The target was the bacterial transcription elongation factor GreA.

Target sequence: MFKQAIGRLEKELQALEREYRHELPKEIKRALAMGDLRENAEYHAALERQSYVKAKIGQLKKRLGEISMIRLDALPKDRVGLGSTVVLYDLNEEREIRYELVFAEDTDVPRGHISITSPIGKGLAGRREGEQVTIQVPSGVKRFEILSLQTVHQKEDAVPASHDEEE

Starting minibinder sequence: SREERRERALRTFQLLRRQYRYQVREYGLGSPEASGKFRAVLERAVAGLSPEEREFLLEFSLAGAEDDAEWAAAIDAIREVLSQ

Predicted structure:
Amino acid sequence: MFKQAIGRLEKELQALEREYRHELPKEIKRALAMGDLRENAEYHAALERQSYVKAKIGQLKKRLGEISMIRLDALPKDRVGLGSTVVLYDLNEEREIRYELVFAEDTDVPRGHISITSPIGKGLAGRREGEQVTIQVPSGVKRFEILSLQTVHQKEDAVPASHDEEE
Amino acid sequence: SREERRERALRTFQLLRRQYRYQVREYGLGSPEASGKFRAVLERAVAGLSPEEREFLLEFSLAGAEDDAEWAAAIDAIREVLSQ
Repeated sequence: MFKQAIGRLEKELQALEREYRHELPKEIKRALAMGDLRENAEYHAALERQSYVKAKIGQLKKRLGEISMIRLDALPKDRVGLGSTVVLYDLNEEREIRYELVFAEDTDVPRGHISITSPIGKGLAGRREGEQVTIQVPSGVKRFEILSLQTVHQKEDAVPASHDEEE
Repeated sequence: SREERRERALRTFQLLRRQYRYQVREYGLGSPEASGKFRAVLERAVAGLSPEEREFLLEFSLAGAEDDAEWAAAIDAIREVLSQ
């Protein structure tokens, strides 16, 4: 779960760092060497891409730092947290909804991946199975009951508790 | 007030019945998983109730069992927890 997310972000960061350090300087040098009006436009586009890539690298490094500080053994085993899957009963709509709590960058509403920092995510954080929550959202008041909770500890083999010494 | 306590007990009953139905659907009636998950929710819910609210909860739970055979299987656990 977190290991897979870290690996994905590290691969993305590595690709962007390669683009920033190796590919973009070559493109810029090539554009400067040509010297026509069309090549000037390509030079400016390369500079804009370089600025974007540099900013994205900074964002990914910050993200990796945040995720790396999350200790699996410090996460509650029976409360909603990052990486939890919850099944909710929507008391207003009278239907079941499944969500997975993720970072904002990993949001995928069609798949039910909502941000831990969204209004719904904040309202669910720290709650247990069987709790009811009332959440203010832009469309009104939402009331949910947590029918099922599966934390990261319950989903996959995080480092086993008997062997988890210092993470 | 008594009315507020009765209303809280009703909401607690409704919560417990939804929990039970879901766990039974997922794990099967009488399974250790369904019973254990239900018992954990039940104990937490009851711990926050006054004696009068517990009496209302039992009343609602027994009445609900009259027309819900699946829920009727939960009554022994409810009586046991409320007697603590």

Every structure and binding effect described here was computed rather than measured.

The first mutant was Leu15Asn/Tyr22Asn, both in the binder's first helix. Leu15 had rested against the target's Gly130, Gln132 and Glu145, and Tyr22 against its Val87, Leu147 and Ser148. The mutant ranked far lower than the starting design, which remained the running best. It had no reliable bound structure, but small, polar asparagines would plausibly cover these surfaces poorly. Either change could have been responsible.

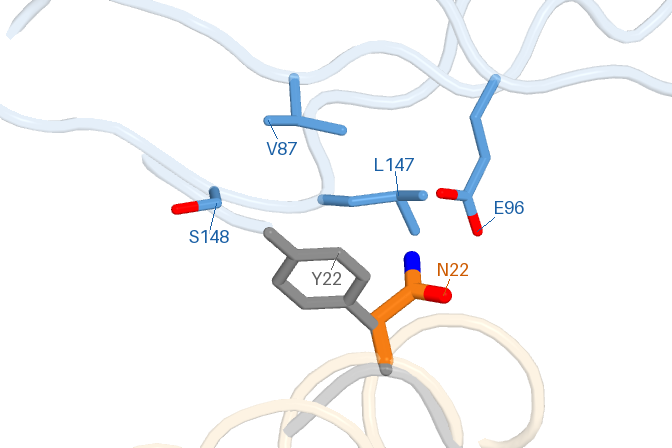
Tyr22Asn overlaid on the starting pose, with the old side chain gray, the new one orange, and target residues Val87, Glu96, Leu147 and Ser148 blue. Throughout, dashed lines are the polar contacts of just the one model drawn; only those that persist from model to model count as bonds in the text.

Gln19Glu changed a first-helix residue that touched the target's Gly130 and Leu147 and hydrogen-bonded to its Glu145 and the backbone of Ile146. This was predicted to weaken binding greatly, and the binder's placement became uncertain. Glutamate has nearly the shape of glutamine, so the likely problem was a negative charge close to the target's Glu145.

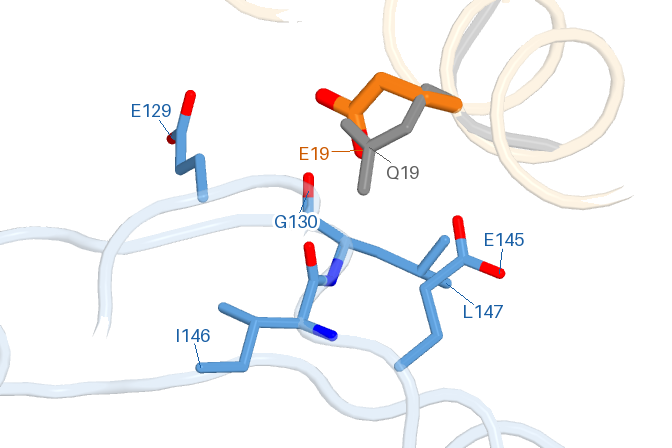
Gln19Glu on the starting pose, with target residues Glu129, Gly130, Glu145, Ile146 and Leu147.

In the binder's second helix, Lys37Tyr replaced a lysine that formed a salt bridge with the target's Glu129. It ranked far lower than the running best. No trustworthy complex emerged, but a neutral tyrosine cannot form that charge pair, which may explain the drop.

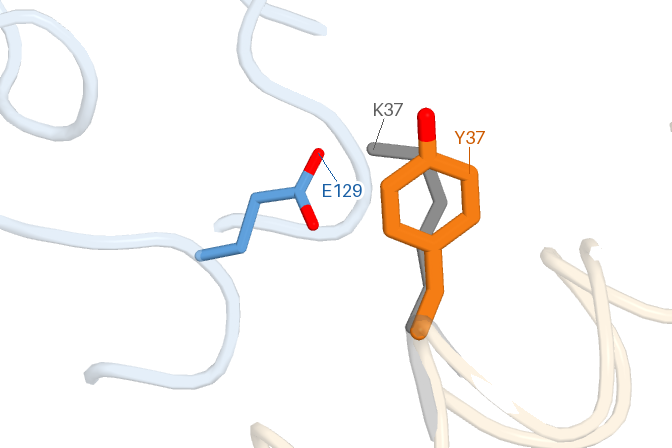
Lys37Tyr on the starting pose, beside the target's Glu129.

Tyr22Trp/Arg44Asn altered both helices. Tyr22 lay on the target's Val87, Leu147 and Ser148, while Arg44 leaned on its Arg128 and hydrogen-bonded to the backbone of its Glu129. Predicted binding weakened sharply, leaving no dependable view of the new contacts. Tryptophan may have been too bulky, or asparagine too short to reach the target's backbone, but the two effects could not be separated.

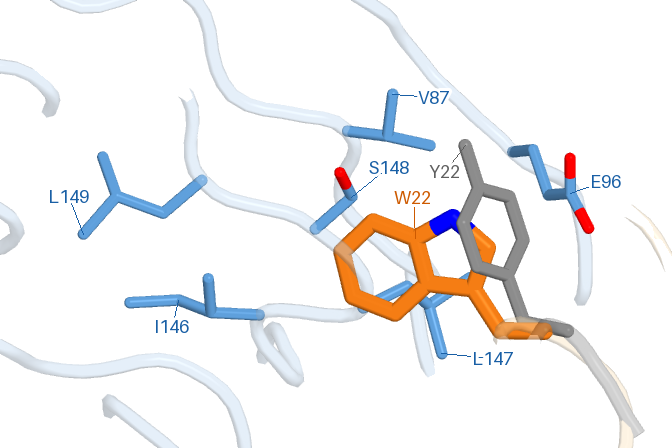
Tyr22Trp on the starting pose, with target residues Val87, Glu96, Ile146, Leu147, Ser148 and Leu149.

Next came Arg18Tyr/Arg25Lys, in the first helix. Arg18 contacted the target's Tyr89 and formed a salt bridge with its Glu145, and Arg25 paired with the target's Glu96. This mutant ranked far lower and could not be placed with confidence. Tyrosine removes a positive charge, while lysine keeps one with less reach and fewer hydrogen-bond donors, so either salt bridge could have suffered.

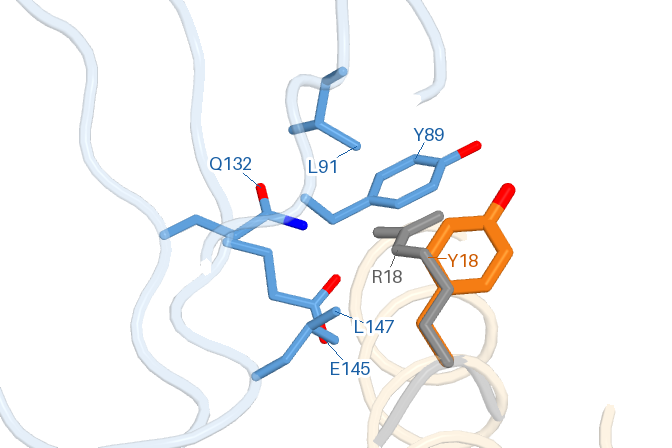
Arg18Tyr on the starting pose, with target residues Tyr89, Leu91, Gln132, Glu145 and Leu147.

Tyr22Gln/Arg25Ile exchanged the ring lying over the target's Val87 and Leu147, along with the arginine paired with its Glu96. Together the changes were predicted to weaken binding severely. With no credible structure, the explanation rested on chemistry: glutamine offers less nonpolar surface than tyrosine, and isoleucine cannot form a salt bridge. One or both losses may have mattered.

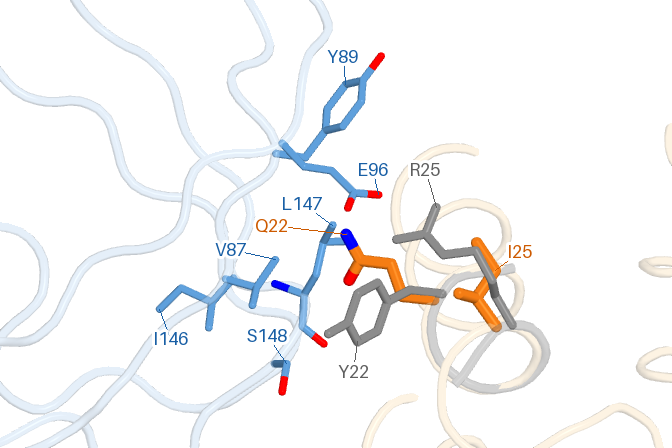
Tyr22Gln/Arg25Ile on the starting pose, with target residues Val87, Tyr89, Glu96, Ile146, Leu147 and Ser148.

Leu15Arg/Gln19Glu put charges at two binder positions a helical turn apart, both of which had touched the target's Gly130 and Glu145. The pair ranked far lower, and its contacts were unresolved. Gln19Glu had already caused a large drop alone, so this showed only that arginine at position 15 did not rescue it.

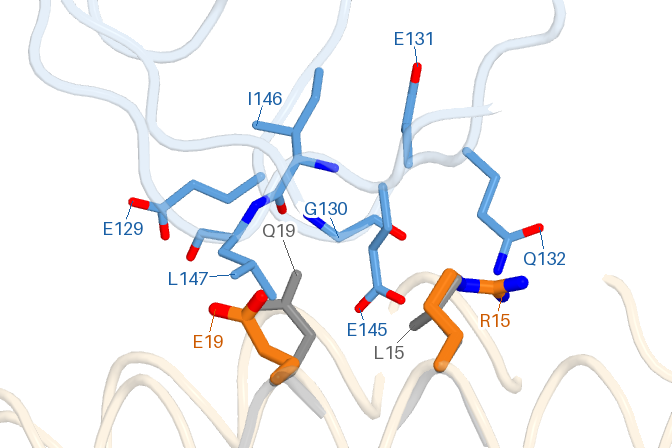
Leu15Arg/Gln19Glu on the starting pose, with target residues including Glu129, Gly130, Gln132, Glu145 and Leu147.

Arg18Gln replaced just the binder arginine that met the target's Tyr89 and Glu145. A large weakening of binding was predicted, with no convincing bound arrangement. Glutamine can hydrogen-bond but carries no charge, so the lost salt bridge was a likely cause, consistent with the earlier mutant carrying tyrosine here.

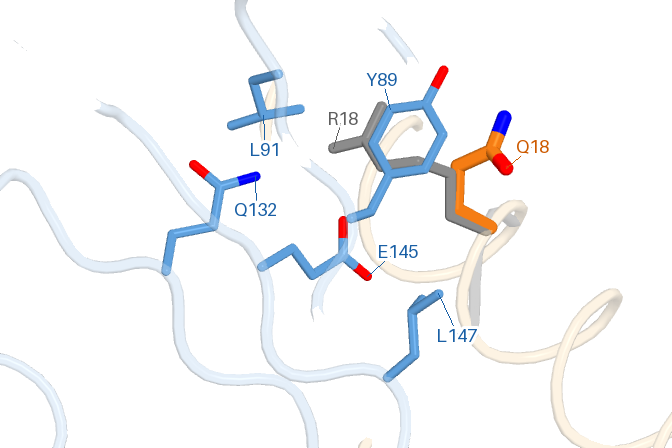
Arg18Gln on the starting pose, with target residues Tyr89, Leu91, Gln132, Glu145 and Leu147.

One position earlier in the binder, Arg17Leu changed a residue with no consistent target contact. It ranked far lower than the running best and yielded no reliable complex. The contacts did not explain this result, although an effect on the binder's own fold or overall charge was possible.

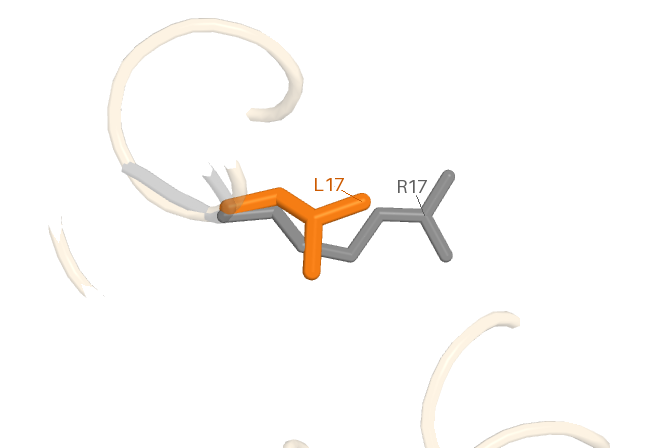
Arg17Leu on the starting pose, with no target residue near enough to draw.

Arg44Ala trimmed the binder side chain that hydrogen-bonded to the backbone of the target's Glu129 and lay against its similarly charged Arg128. The change was predicted to weaken binding greatly. The mutant's position on the target was uncertain, but the result suggested that the arginine's packing and hydrogen bond outweighed any repulsion. Arginines can stack against each other despite their shared charge.

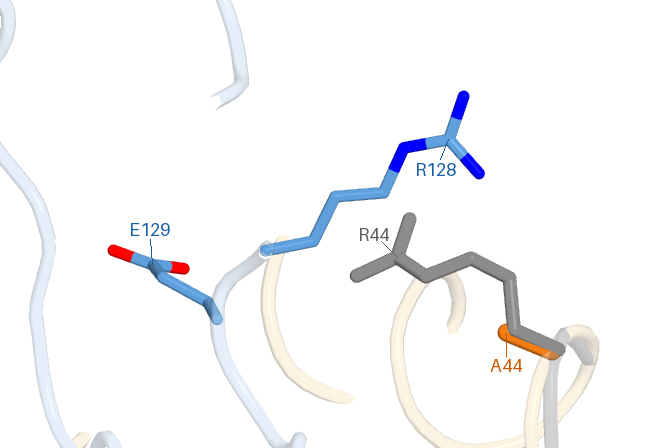
Arg44Ala on the starting pose, beside the target's Arg128 and Glu129.

Lys37Glu reversed the charge of the binder residue paired with the target's Glu129. This mutant ranked far lower, with no well-defined binding mode. An attraction had probably become a repulsion. Taken with Lys37Tyr, the result pointed to a need for positive charge at this position.

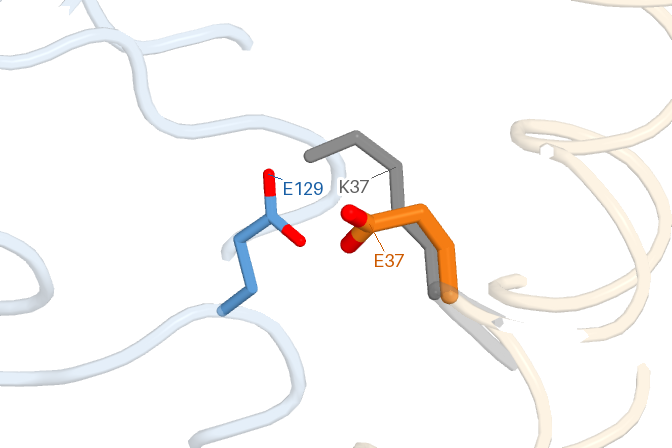
Lys37Glu on the starting pose, beside the target's Glu129.

Ala45Gln lengthened a second-helix residue that had made no lasting contact with the target. It ranked higher and became the running best. The new glutamine just brushed the target's Gly130, while the binder's Gln19 stopped resting against that residue. Glycine leaves its backbone accessible, which may suit a longer polar side chain, though so faint a contact explained the gain only in part.

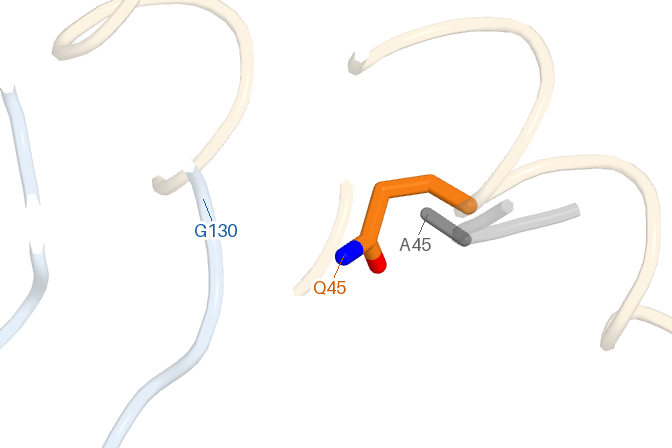
Ala45Gln beside the target's Gly130.

With Gln45 carried forward, Gln14Glu added a negative charge at a first-helix position that had no regular partner on the target. Predicted binding was about the same, and the change was not kept. The glutamate made no persistent contact either, so its charge probably sat too far from the target to matter.

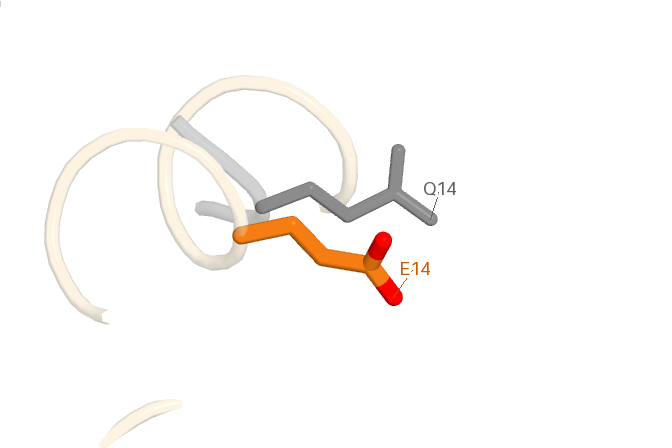
Gln14Glu, with no target residue near enough to draw.

Gln19Tyr/Glu26Arg was also built on the Ala45Gln design. There, Gln19 touched the target's Leu147 and hydrogen-bonded to its Glu145 and Ile146 backbone, while Glu26, farther along the first helix, had no stable target contact. The pair was predicted to strengthen binding greatly, and this mutant became the running best.

Tyr19 gave up the glutamine's hydrogen bonds, formed one with the target's Glu129, and lay across Glu129, Gly130 and Leu147. Arg26 hydrogen-bonded to the target's Ser148. Meanwhile, the binder's Leu15 lost contact with the target's Gly130, and the binder's Val41 with the target's Glu129. The ring may have filled the space between the target's loop and strand better, and swapping glutamate for arginine may have suited this acidic surface. Neither change was tried alone, so the gain belonged to the pair.

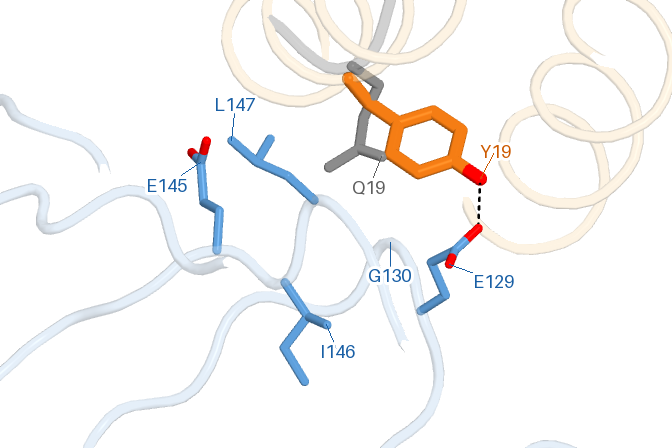
Gln19Tyr with target residues Glu129, Gly130, Glu145, Ile146 and Leu147.

On that new running best, Arg18Ser shortened the residue that still contacted the target's Tyr89 and paired with its Glu145. It ranked far lower and was dropped. Serine only grazed the target's Glu145 and Leu147, and the binder shifted. The binder's Gln45 also lost a hydrogen bond that it made to the target's Gly130 backbone in the running best. Along with the tyrosine and glutamine mutants, this suggested that Arg18's length and charge helped hold the binder in place.

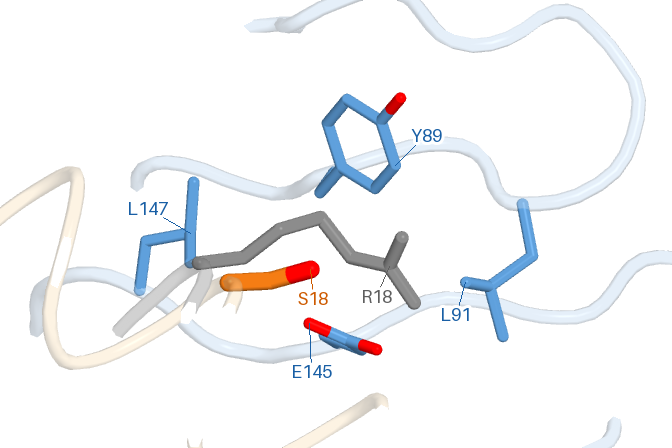
Arg18Ser with target residues Tyr89, Leu91, Glu145 and Leu147.

The best design overall carried Gln19Tyr/Glu26Arg/Ala45Gln. It ranked far higher than the starting design, and its interface was predicted with confidence.

Final sequence: SREERRERALRTFQLLRRYYRYQVRRYGLGSPEASGKFRAVLERQVAGLSPEEREFLLEFSLAGAEDDAEWAAAIDAIREVLSQ

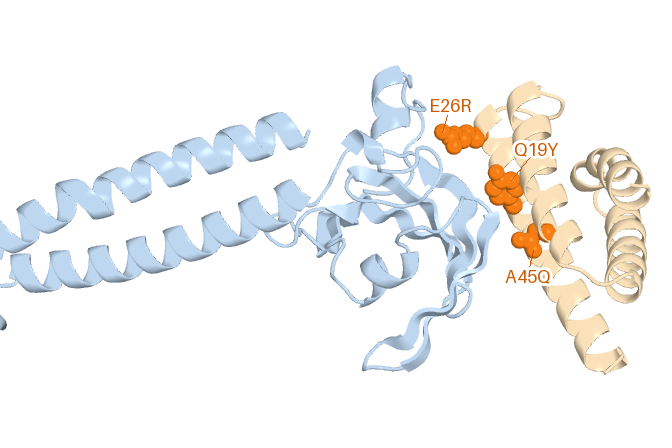
The whole final complex, with the target pale blue, the binder pale orange, and side chains that differ from the start as orange spheres.

Against this face of GreA, the predictions favored positive side chains that reach the target's glutamates: the binder's Arg18 for Glu145, Lys37 for Glu129 and Arg25 for Glu96. Single changes supported the first two, while Arg25 was only changed alongside other residues. They also favored keeping the binder's Arg44 against the target's Arg128 and Glu129 backbone.

Between those charges, the favored binder covered the target's Val87, Leu147 and nearby surface with Leu15 and the rings of Tyr19 and Tyr22. It added long hydrogen-bond donors, Arg26 for the target's Ser148 and Gln45 for its Gly130 backbone. Of these choices, only Gln45 was isolated by a single change.

The predictions argued against negative charge at binder positions 19 and 37, neutral replacements at 18 and 37, and short side chains at 44. Less certainly, they disfavored replacing Leu15 or Tyr22. They also favored leaving the binder's Arg17 in place, even without a clear partner on the target.